Substitutions in a minibinder against a methyltransferase DNA binding domain

The target is the methylated-DNA-[protein]-cysteine S-methyltransferase DNA binding domain-containing protein from Candidatus Kaiserbacteria.

Target sequence: MKRKVLGKTFSERVVELACSVPSGRVTTYGDLARAAGGTPMTAQGISGILGKAEKNGVKGIPWHRIVYSDGRVWLDEEHRDARLKLYKKEKIKLDEKNRVIDFDLKRF

Starting binder sequence: SSELSELMSEFAQFLRKEQGWPPRGAERFVEAFVEEYLRRRRRLSSGGDYRELERVRESMIRELEEIFDFDDEEVREELERILRRFFRGLA

Structure prediction before any mutation:
């Protein structure tokens, strides 16, 4: 029998927690998993969970606010300009290696 | 091996098809899943037996069930079938 914490599944908690990250702050995949009651392996499923939720109609998932454990952001050529505009708007500065400057302070 | 590669493809296809995961996430997760199993198995290598190996496998299946909201028994059964072949191939 599957146990549900607080009447919600892990996937539901992940979506709620991701959407709760405020403008100007960031989180990591590992932090989201731990906050949702998961393990390091379930952190590897976060992008799949959020992608599925988005396909099912959840709006406003702040993908740019979810970063790697060393503060590095994901920037490919296709999404680079849009992502950089979001970081600038939210006053999240990046160093030359695309890591969040003052990561410990921005980490929600 | 080509058998392991085929099993990894099948698992990734399950994630894309049955769970709606985006293209890049499914393949990366399957790679991470294999690496995590091998890591846990390596920790047993100096004294692990079949029961310890089976416990690792069961634990990893349970962790996956926390990721997936399985209300559909047929989908759950399909995933478990894939994983049992996968673990047999990794022996």
């Amino acid at each position: 029998m599957k146990r549900k914490v607080l009447g919600k599944t892990f996937s539901e908690r992940v979506v709620e927690l991701a959407c709760s990250v405020p403008s100007g702050r960031v989180t990591t995949y590992g932090d989201l998993a731990r906050a949702a009651g998961g393990t390091p392996m379930t952190a590897q499923g976060i992008s799949g969970i959020l992608g599925k939720a988005e396909k099912n109609g959840v709006k406003g998932i702040p993908w740019h606010r979810i970063v790697y454990s060393d503060g590095r952001v994901w920037l490919d050529e296709e999404h680079r300009d849009a992502r950089l505009k979001l970081y600038k708007k939210e006053k999240i500065k990046l160093d030359e290696k695309n890591r969040v400057i003052d990561f410990d302070l921005k980490r929600f | 091996s080509s058998e392991l590669s085929e099993l990894m493809s099948e698992f990734a296809q399950f994630l894309r098809k049955e769970q709606g995961w985006p293209p890049r996430g499914a393949e990366r997760f399957v790679e991470a899943f294999v690496e995590e199993y091998l890591r846990r198995r390596r920790r047993l290598s100096s004294g692990g037996d079949y029961r310890e190996l089976e416990r690792v496998r069961e634990s990893m299946i349970r962790e996956l069930e926390e990721i997936f909201d399985f209300d559909d028994e047929e989908v759950r059964e399909e995933l478990e079938r894939i994983l049992r072949r996968f673990f047999r191939g990794l022996a």

All structures and outcomes here come from comparing computed models, and none has been measured.

1. The first mutant makes R28N, E36S and F68Y in the starting binder, the initial template. In helix 2, R28 grazes target Y68 and E36 rests against target M41, while F68 in helix 3 has no lasting target contact. The mutant ranks lower. It cannot be placed on the target with confidence, so lost support for M41 is only one possible cause.

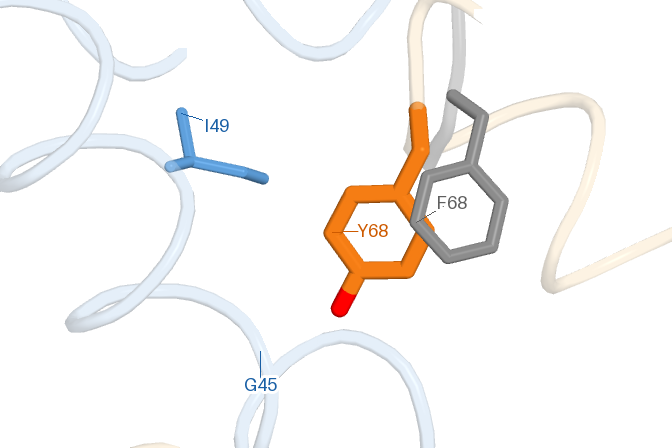
F68Y is shown near target G45 and I49, with the old side chain gray, the new one orange and target residues blue. Each close-up shows one of several predicted models, with close polar atoms joined by dashes; only those that persist from model to model count as bonds in the text.

2. P22N replaces a loop proline that lightly brushes target S47, G48 and G51. The ranking is essentially unchanged, and the template stays. N22 keeps no regular contact with the target, suggesting that the proline's marginal contacts contribute little at this stage.

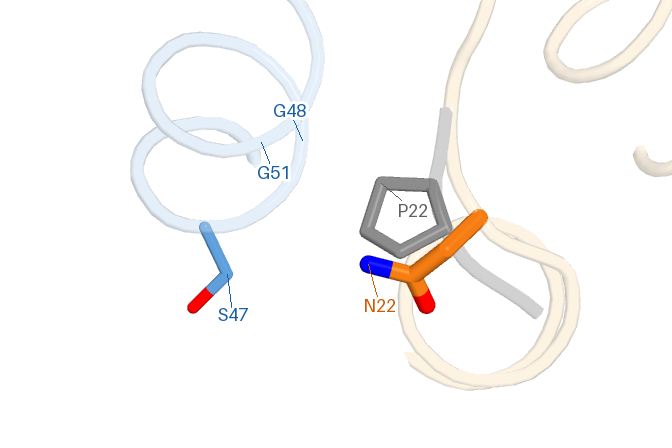
P22N is shown with target S47, G48 and G51.

3. L64I and E66L both lie in helix 3, where L64 skims target M41 and E66 just reaches target F10 and S11. The pair is predicted to stabilize the complex and enters the template. I64 has no settled contact, but L66 lies against target F10 and T42. Elsewhere, binder W21 meets target K52, P22 meets target G51, and Q19 bonds to K52 through its backbone instead of its side chain. Leucine plausibly suits the F10 ring better than a carboxylate does, although neither substitution is tested alone.

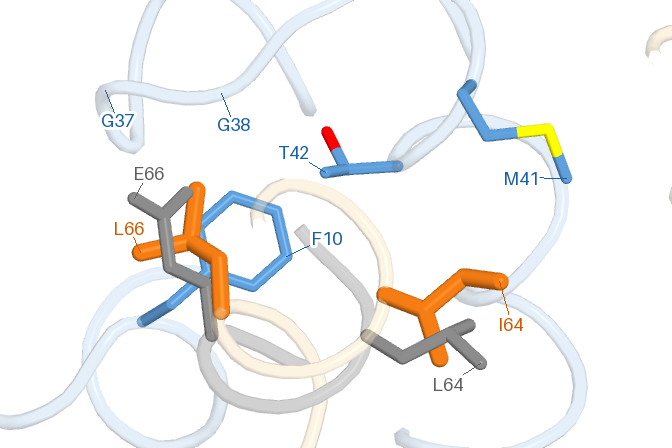
E66L and L64I are shown with target F10, G37, G38, M41 and T42.

4. The next mutant combines G20Q, F29S and E36Q. Loop residue G20 has only glancing contact with target K52 and K55. In helix 2, F29 covers target M41, Q44 and G45, and E36 adjoins M41. Together the substitutions are expected to hurt severely. No reliable binding arrangement emerges. Serine could hardly fill the space left by the phenyl ring, but the other substitutions may share the blame.

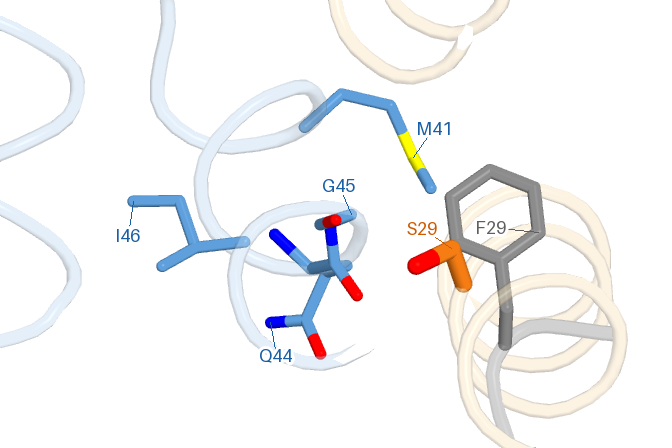
F29S is shown near target M41, Q44, G45 and I46, with the mutant laid onto the template's pose.

5. F70D alters the loop after helix 3, where F70 makes no persistent target contact. This mutant ranks higher and becomes the template. D70 hydrogen-bonds to target T9 and sits against T9 and S11. Binder D69 gains hydrogen bonds to the backbone of target F10 and S11, and D71 forms a salt bridge with target K52, while the contacts just gained by Q19, W21 and P22 lapse. A small hydrogen-bond acceptor appears to suit this hydroxyl-bearing patch, despite the like charge of target E12 nearby.

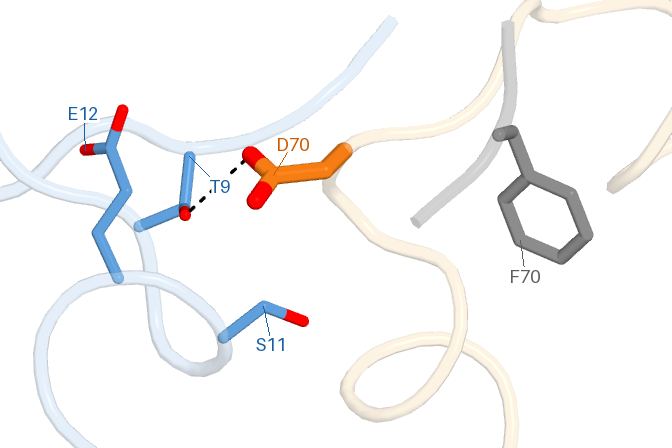
F70D is shown with target T9, S11 and E12, with the old binder laid onto the new pose.

6. G25A, E63D and D69E are made together. G25 in helix 2 has no stable target contact, E63 in helix 3 hydrogen-bonds to target T39, and loop residue D69 lies along target T9 and F10, bonding to F10 and S11. The combination is expected to help, and it is carried forward. A25 now touches target S47, D63 keeps the T39 bond and adds target M41, and E69 retains T9 and the F10 backbone bond. Binder W21 and P22 recover their contacts, although the D71 salt bridge and the loop's hold on S11 go. Alanine may both steady the helix and fill a small gap, but its share cannot be separated from the others.

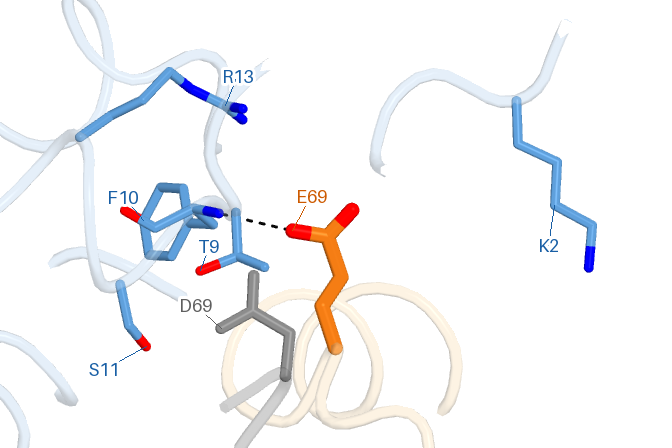
D69E is shown with target K2, T9, F10, S11 and R13.

7. P22H, A32L and L66F enlarge residues that sit against target G51, Q44 and F10, respectively. They are predicted to destabilize the complex and are dropped. H22 merely grazes target K55, L32 stays on Q44, and F66 spreads from F10 to target G37 and G38. Losing the proline's fit may outweigh that wider contact, though crowding by either of the other side chains is also possible.

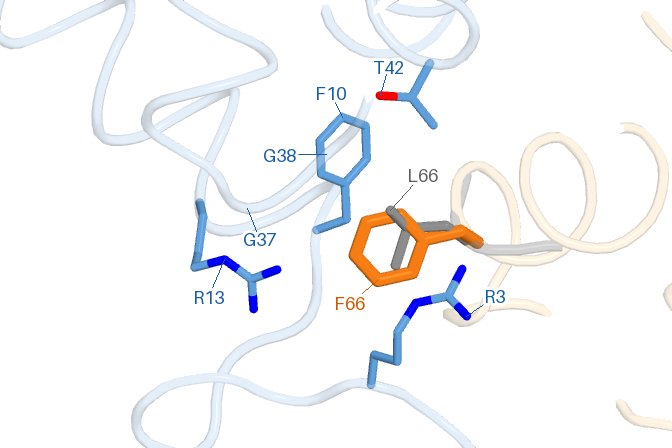
L66F is shown with target R3, F10, R13, G37, G38 and T42.

8. I67A shortens a helix 3 side chain that nestles against target T42 and I49, while its backbone hydrogen-bonds to target S11. A lower ranking follows. A67 preserves the backbone bond but loses the side-chain contacts, which points to the nonpolar bulk of isoleucine as the useful feature.

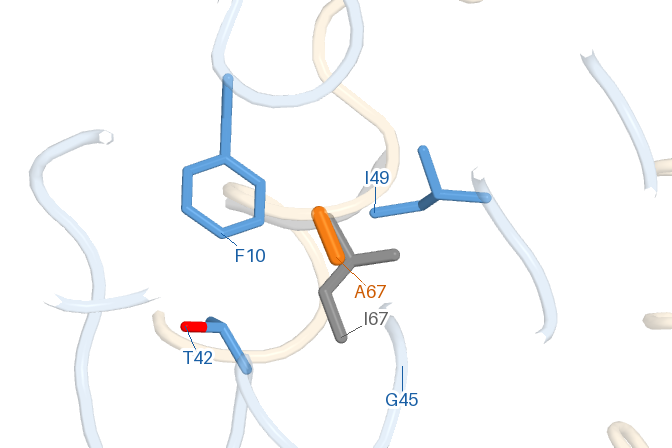
I67A is shown with target F10, T42, G45 and I49.

9. Q19F replaces a helix 1 glutamine that hydrogen-bonds to target K52. The substitution is expected to hurt. F19 bonds to K52 through its backbone, and the salt bridge from binder D71 to K52 returns. These contacts do not explain the decline, although a large nonpolar ring may be poorly accommodated at this charged edge.

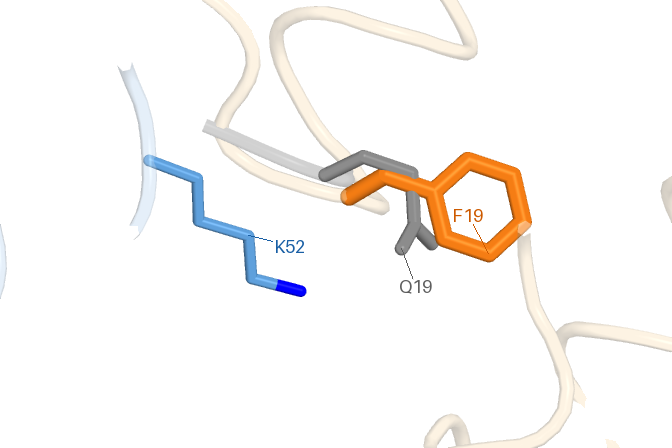
Q19F is shown with target K52.

10. D49T changes the loop between helices 2 and 3, where D49 has no sustained contact with the target. The mutant is predicted to stabilize the complex and takes over as the template. T49 also stays clear of the target. Binder I64 now meets target M41, and D63 bonds to target T39 through its backbone instead of its side chain, while Q19 and W21 lose their hold on target K52. The benefit is presumably indirect, perhaps a small shift in the seating of helix 3.

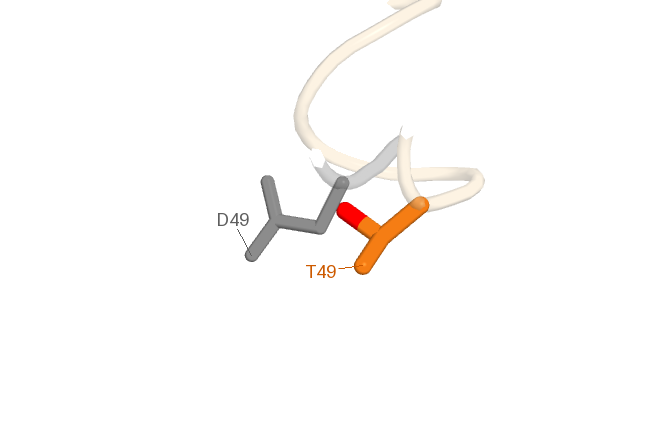
D49T is shown, with no target residue close enough to be drawn.

11. Q19A trims the glutamine, which by now only skirts target K52. It is expected to make little difference and is not kept. A19 bonds to K52 through its backbone. Binder W21 regains K52 and D63 returns to its side-chain bond with target T39, while F33 and I64 lose target M41. The glutamine side chain seems dispensable, so the earlier cost of phenylalanine more likely reflects the added ring than the missing amide.

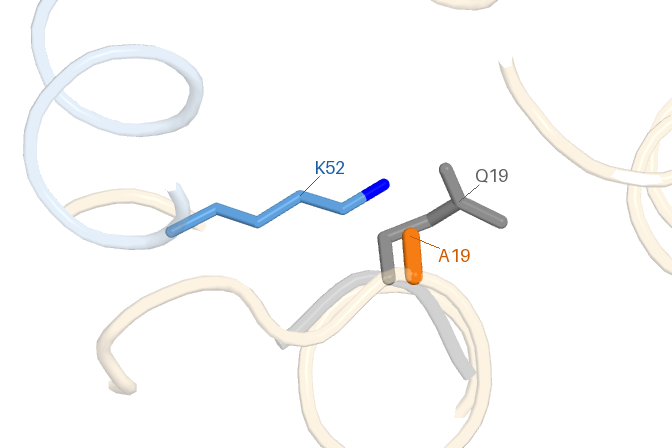
Q19A is shown with target K52.

12. S2G falls at the start of helix 1, where S2 does not engage the target. The mutant ranks about level with the template, which is retained. G2 makes no contact either, and extra flexibility so near the terminus probably matters little.

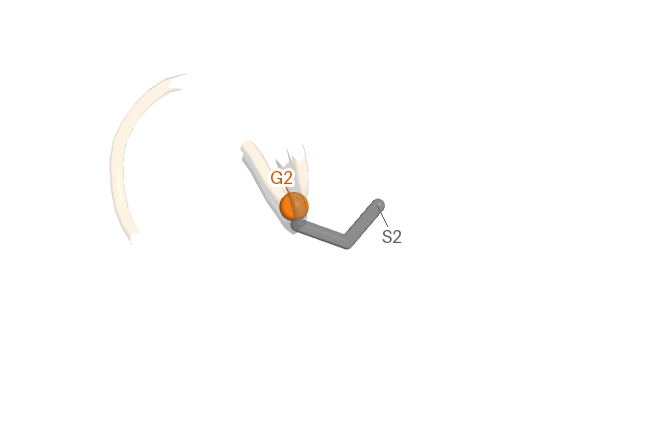
S2G is shown, with no target residue within drawing range.

13. R42A and R62A remove arginines from helices 2 and 3, neither in steady contact with the target. The result ranks lower. The alanines also stay off the target, and the contact changes that accompanied D49T are reversed, including the meeting of binder I64 with target M41. Direct contacts offer no explanation, but the arginines may support the binder's fold or charge balance.

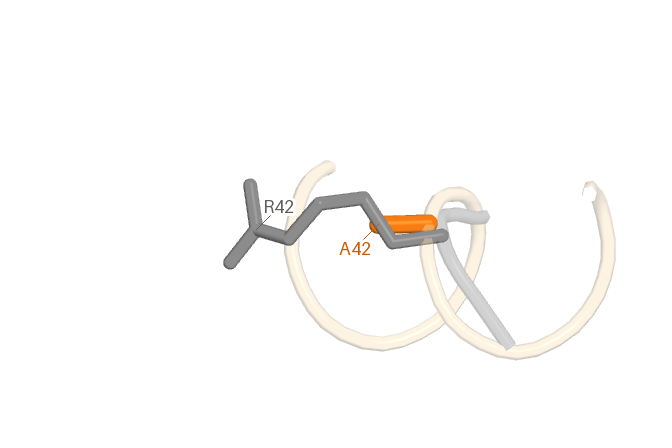
R42A is shown, with no target residue near enough to appear.

14. F29Q exchanges the helix 2 ring lying across target M41, Q44 and G45 for a polar amide. It is predicted to destabilize the complex greatly. Q29 retains only Q44, and binder W21, P22 and A25 lose target G45, G51 and S47, respectively. New contacts from helix 3, including binder M60 with M41, do not compensate. The ring probably anchors this region by covering the flat surface that a glycine leaves on the target helix, consistent with the poor result of the mutant containing F29S.

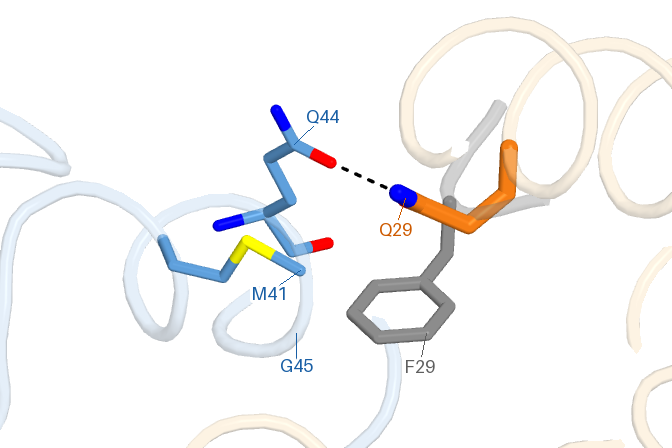
F29Q is shown with target M41, Q44 and G45.

15. I67Q places an amide where the isoleucine currently leans on target T42. This mutant ranks far lower. Q67 comes near target F10, S11, T42, G45 and I49 without settling against any, and binder I64 loses target M41. Alongside I67A, this suggests that the site needs both size and nonpolar character, since a partly buried amide sheds water without finding a good partner.

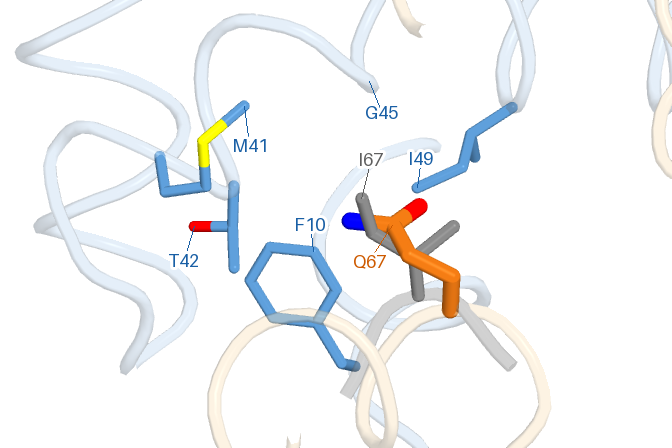
I67Q is shown with target F10, M41, T42, G45 and I49.

16. P22M replaces the loop proline, now seated against target G51. The substitution is expected to hurt substantially. M22 finds no lasting contact, binder A25 leaves target S47, and I64 leaves target M41, although Q19 and D71 regain their bonds to target K52. A long, flexible side chain may fit this turn poorly. The earlier tolerance of asparagine could reflect its compact shape, or a template in which the proline was only loosely engaged.

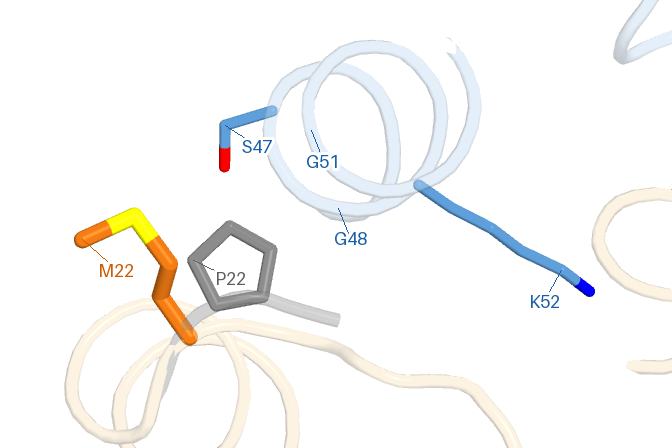
P22M is shown with target S47, G48, G51 and K52.

17. G20I, F33V and D63M are combined. G20 lies at the fringe of target K52 and K55, F33 in helix 2 presses on target M41, and D63 touches target T39 and M41, with a backbone bond to T39. The ranking drops sharply. I20 just reaches target G48, V33 scarcely meets M41, and M63 keeps both neighbours but loses the bond. Binder F29 and I64 also lose M41. Uncovering this methionine is a plausible cause, as is straining the loop by removing its glycine, and the mutant cannot distinguish them.

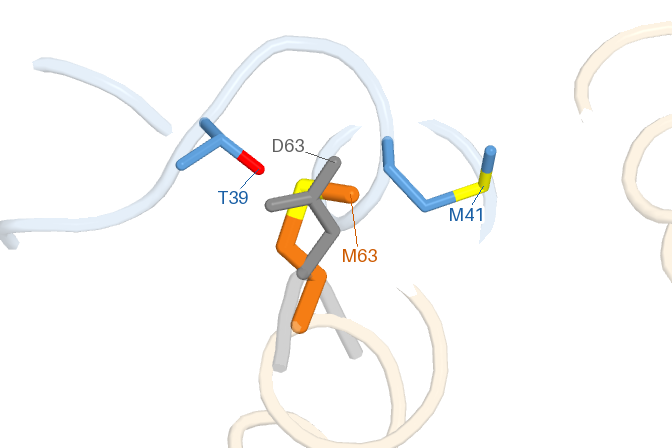
D63M is shown with target T39 and M41.

The best design overall is the template established by mutant 10, carrying G25A, D49T, E63D, L64I, E66L, D69E and F70D. It ranks far higher than the starting binder, and its interface is predicted with confidence.

Final binder sequence: SSELSELMSEFAQFLRKEQGWPPRAAERFVEAFVEEYLRRRRRLSSGGTYRELERVRESMIRDIELIFEDDDEEVREELERILRRFFRGLA

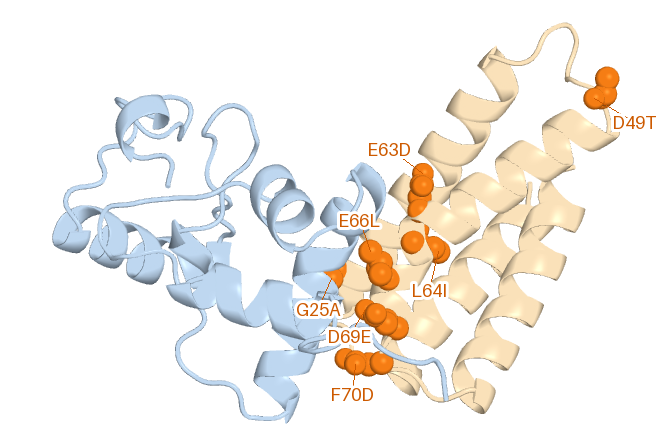
The final complex is shown with the target pale blue, the binder pale orange and the side chains that differ from the start as orange spheres.

The predictions favor a binder that covers the target helix from M41 to G51 with closely fitting, mostly nonpolar side chains. The clearest preferences are an aromatic ring at binder position 29, over target M41, Q44 and G45, and a branched hydrophobic residue at 67, against target T42. Binder F33, E36, D63 and I64 surround target M41, and L66 meets target F10. Further along the helix, binder A32, A25, W21 and P22 fit against target Q44, S47, G45 with G48, and G51, respectively. Of these supporting positions, only 22 is tested alone.

At the polar rim, the models favor acidic hydrogen-bond acceptors near target T9 and the F10 backbone, supplied by binder D70 and E69, with the firmest evidence for D70. Bonds to target K52 appear optional. The predictions argue against glutamine at binder positions 29 and 67, alanine at 67, methionine at 22, phenylalanine at 19, and removing R42 and R62 together. They also favor threonine over aspartate at 49, so positions outside the interface cannot be assumed to be neutral.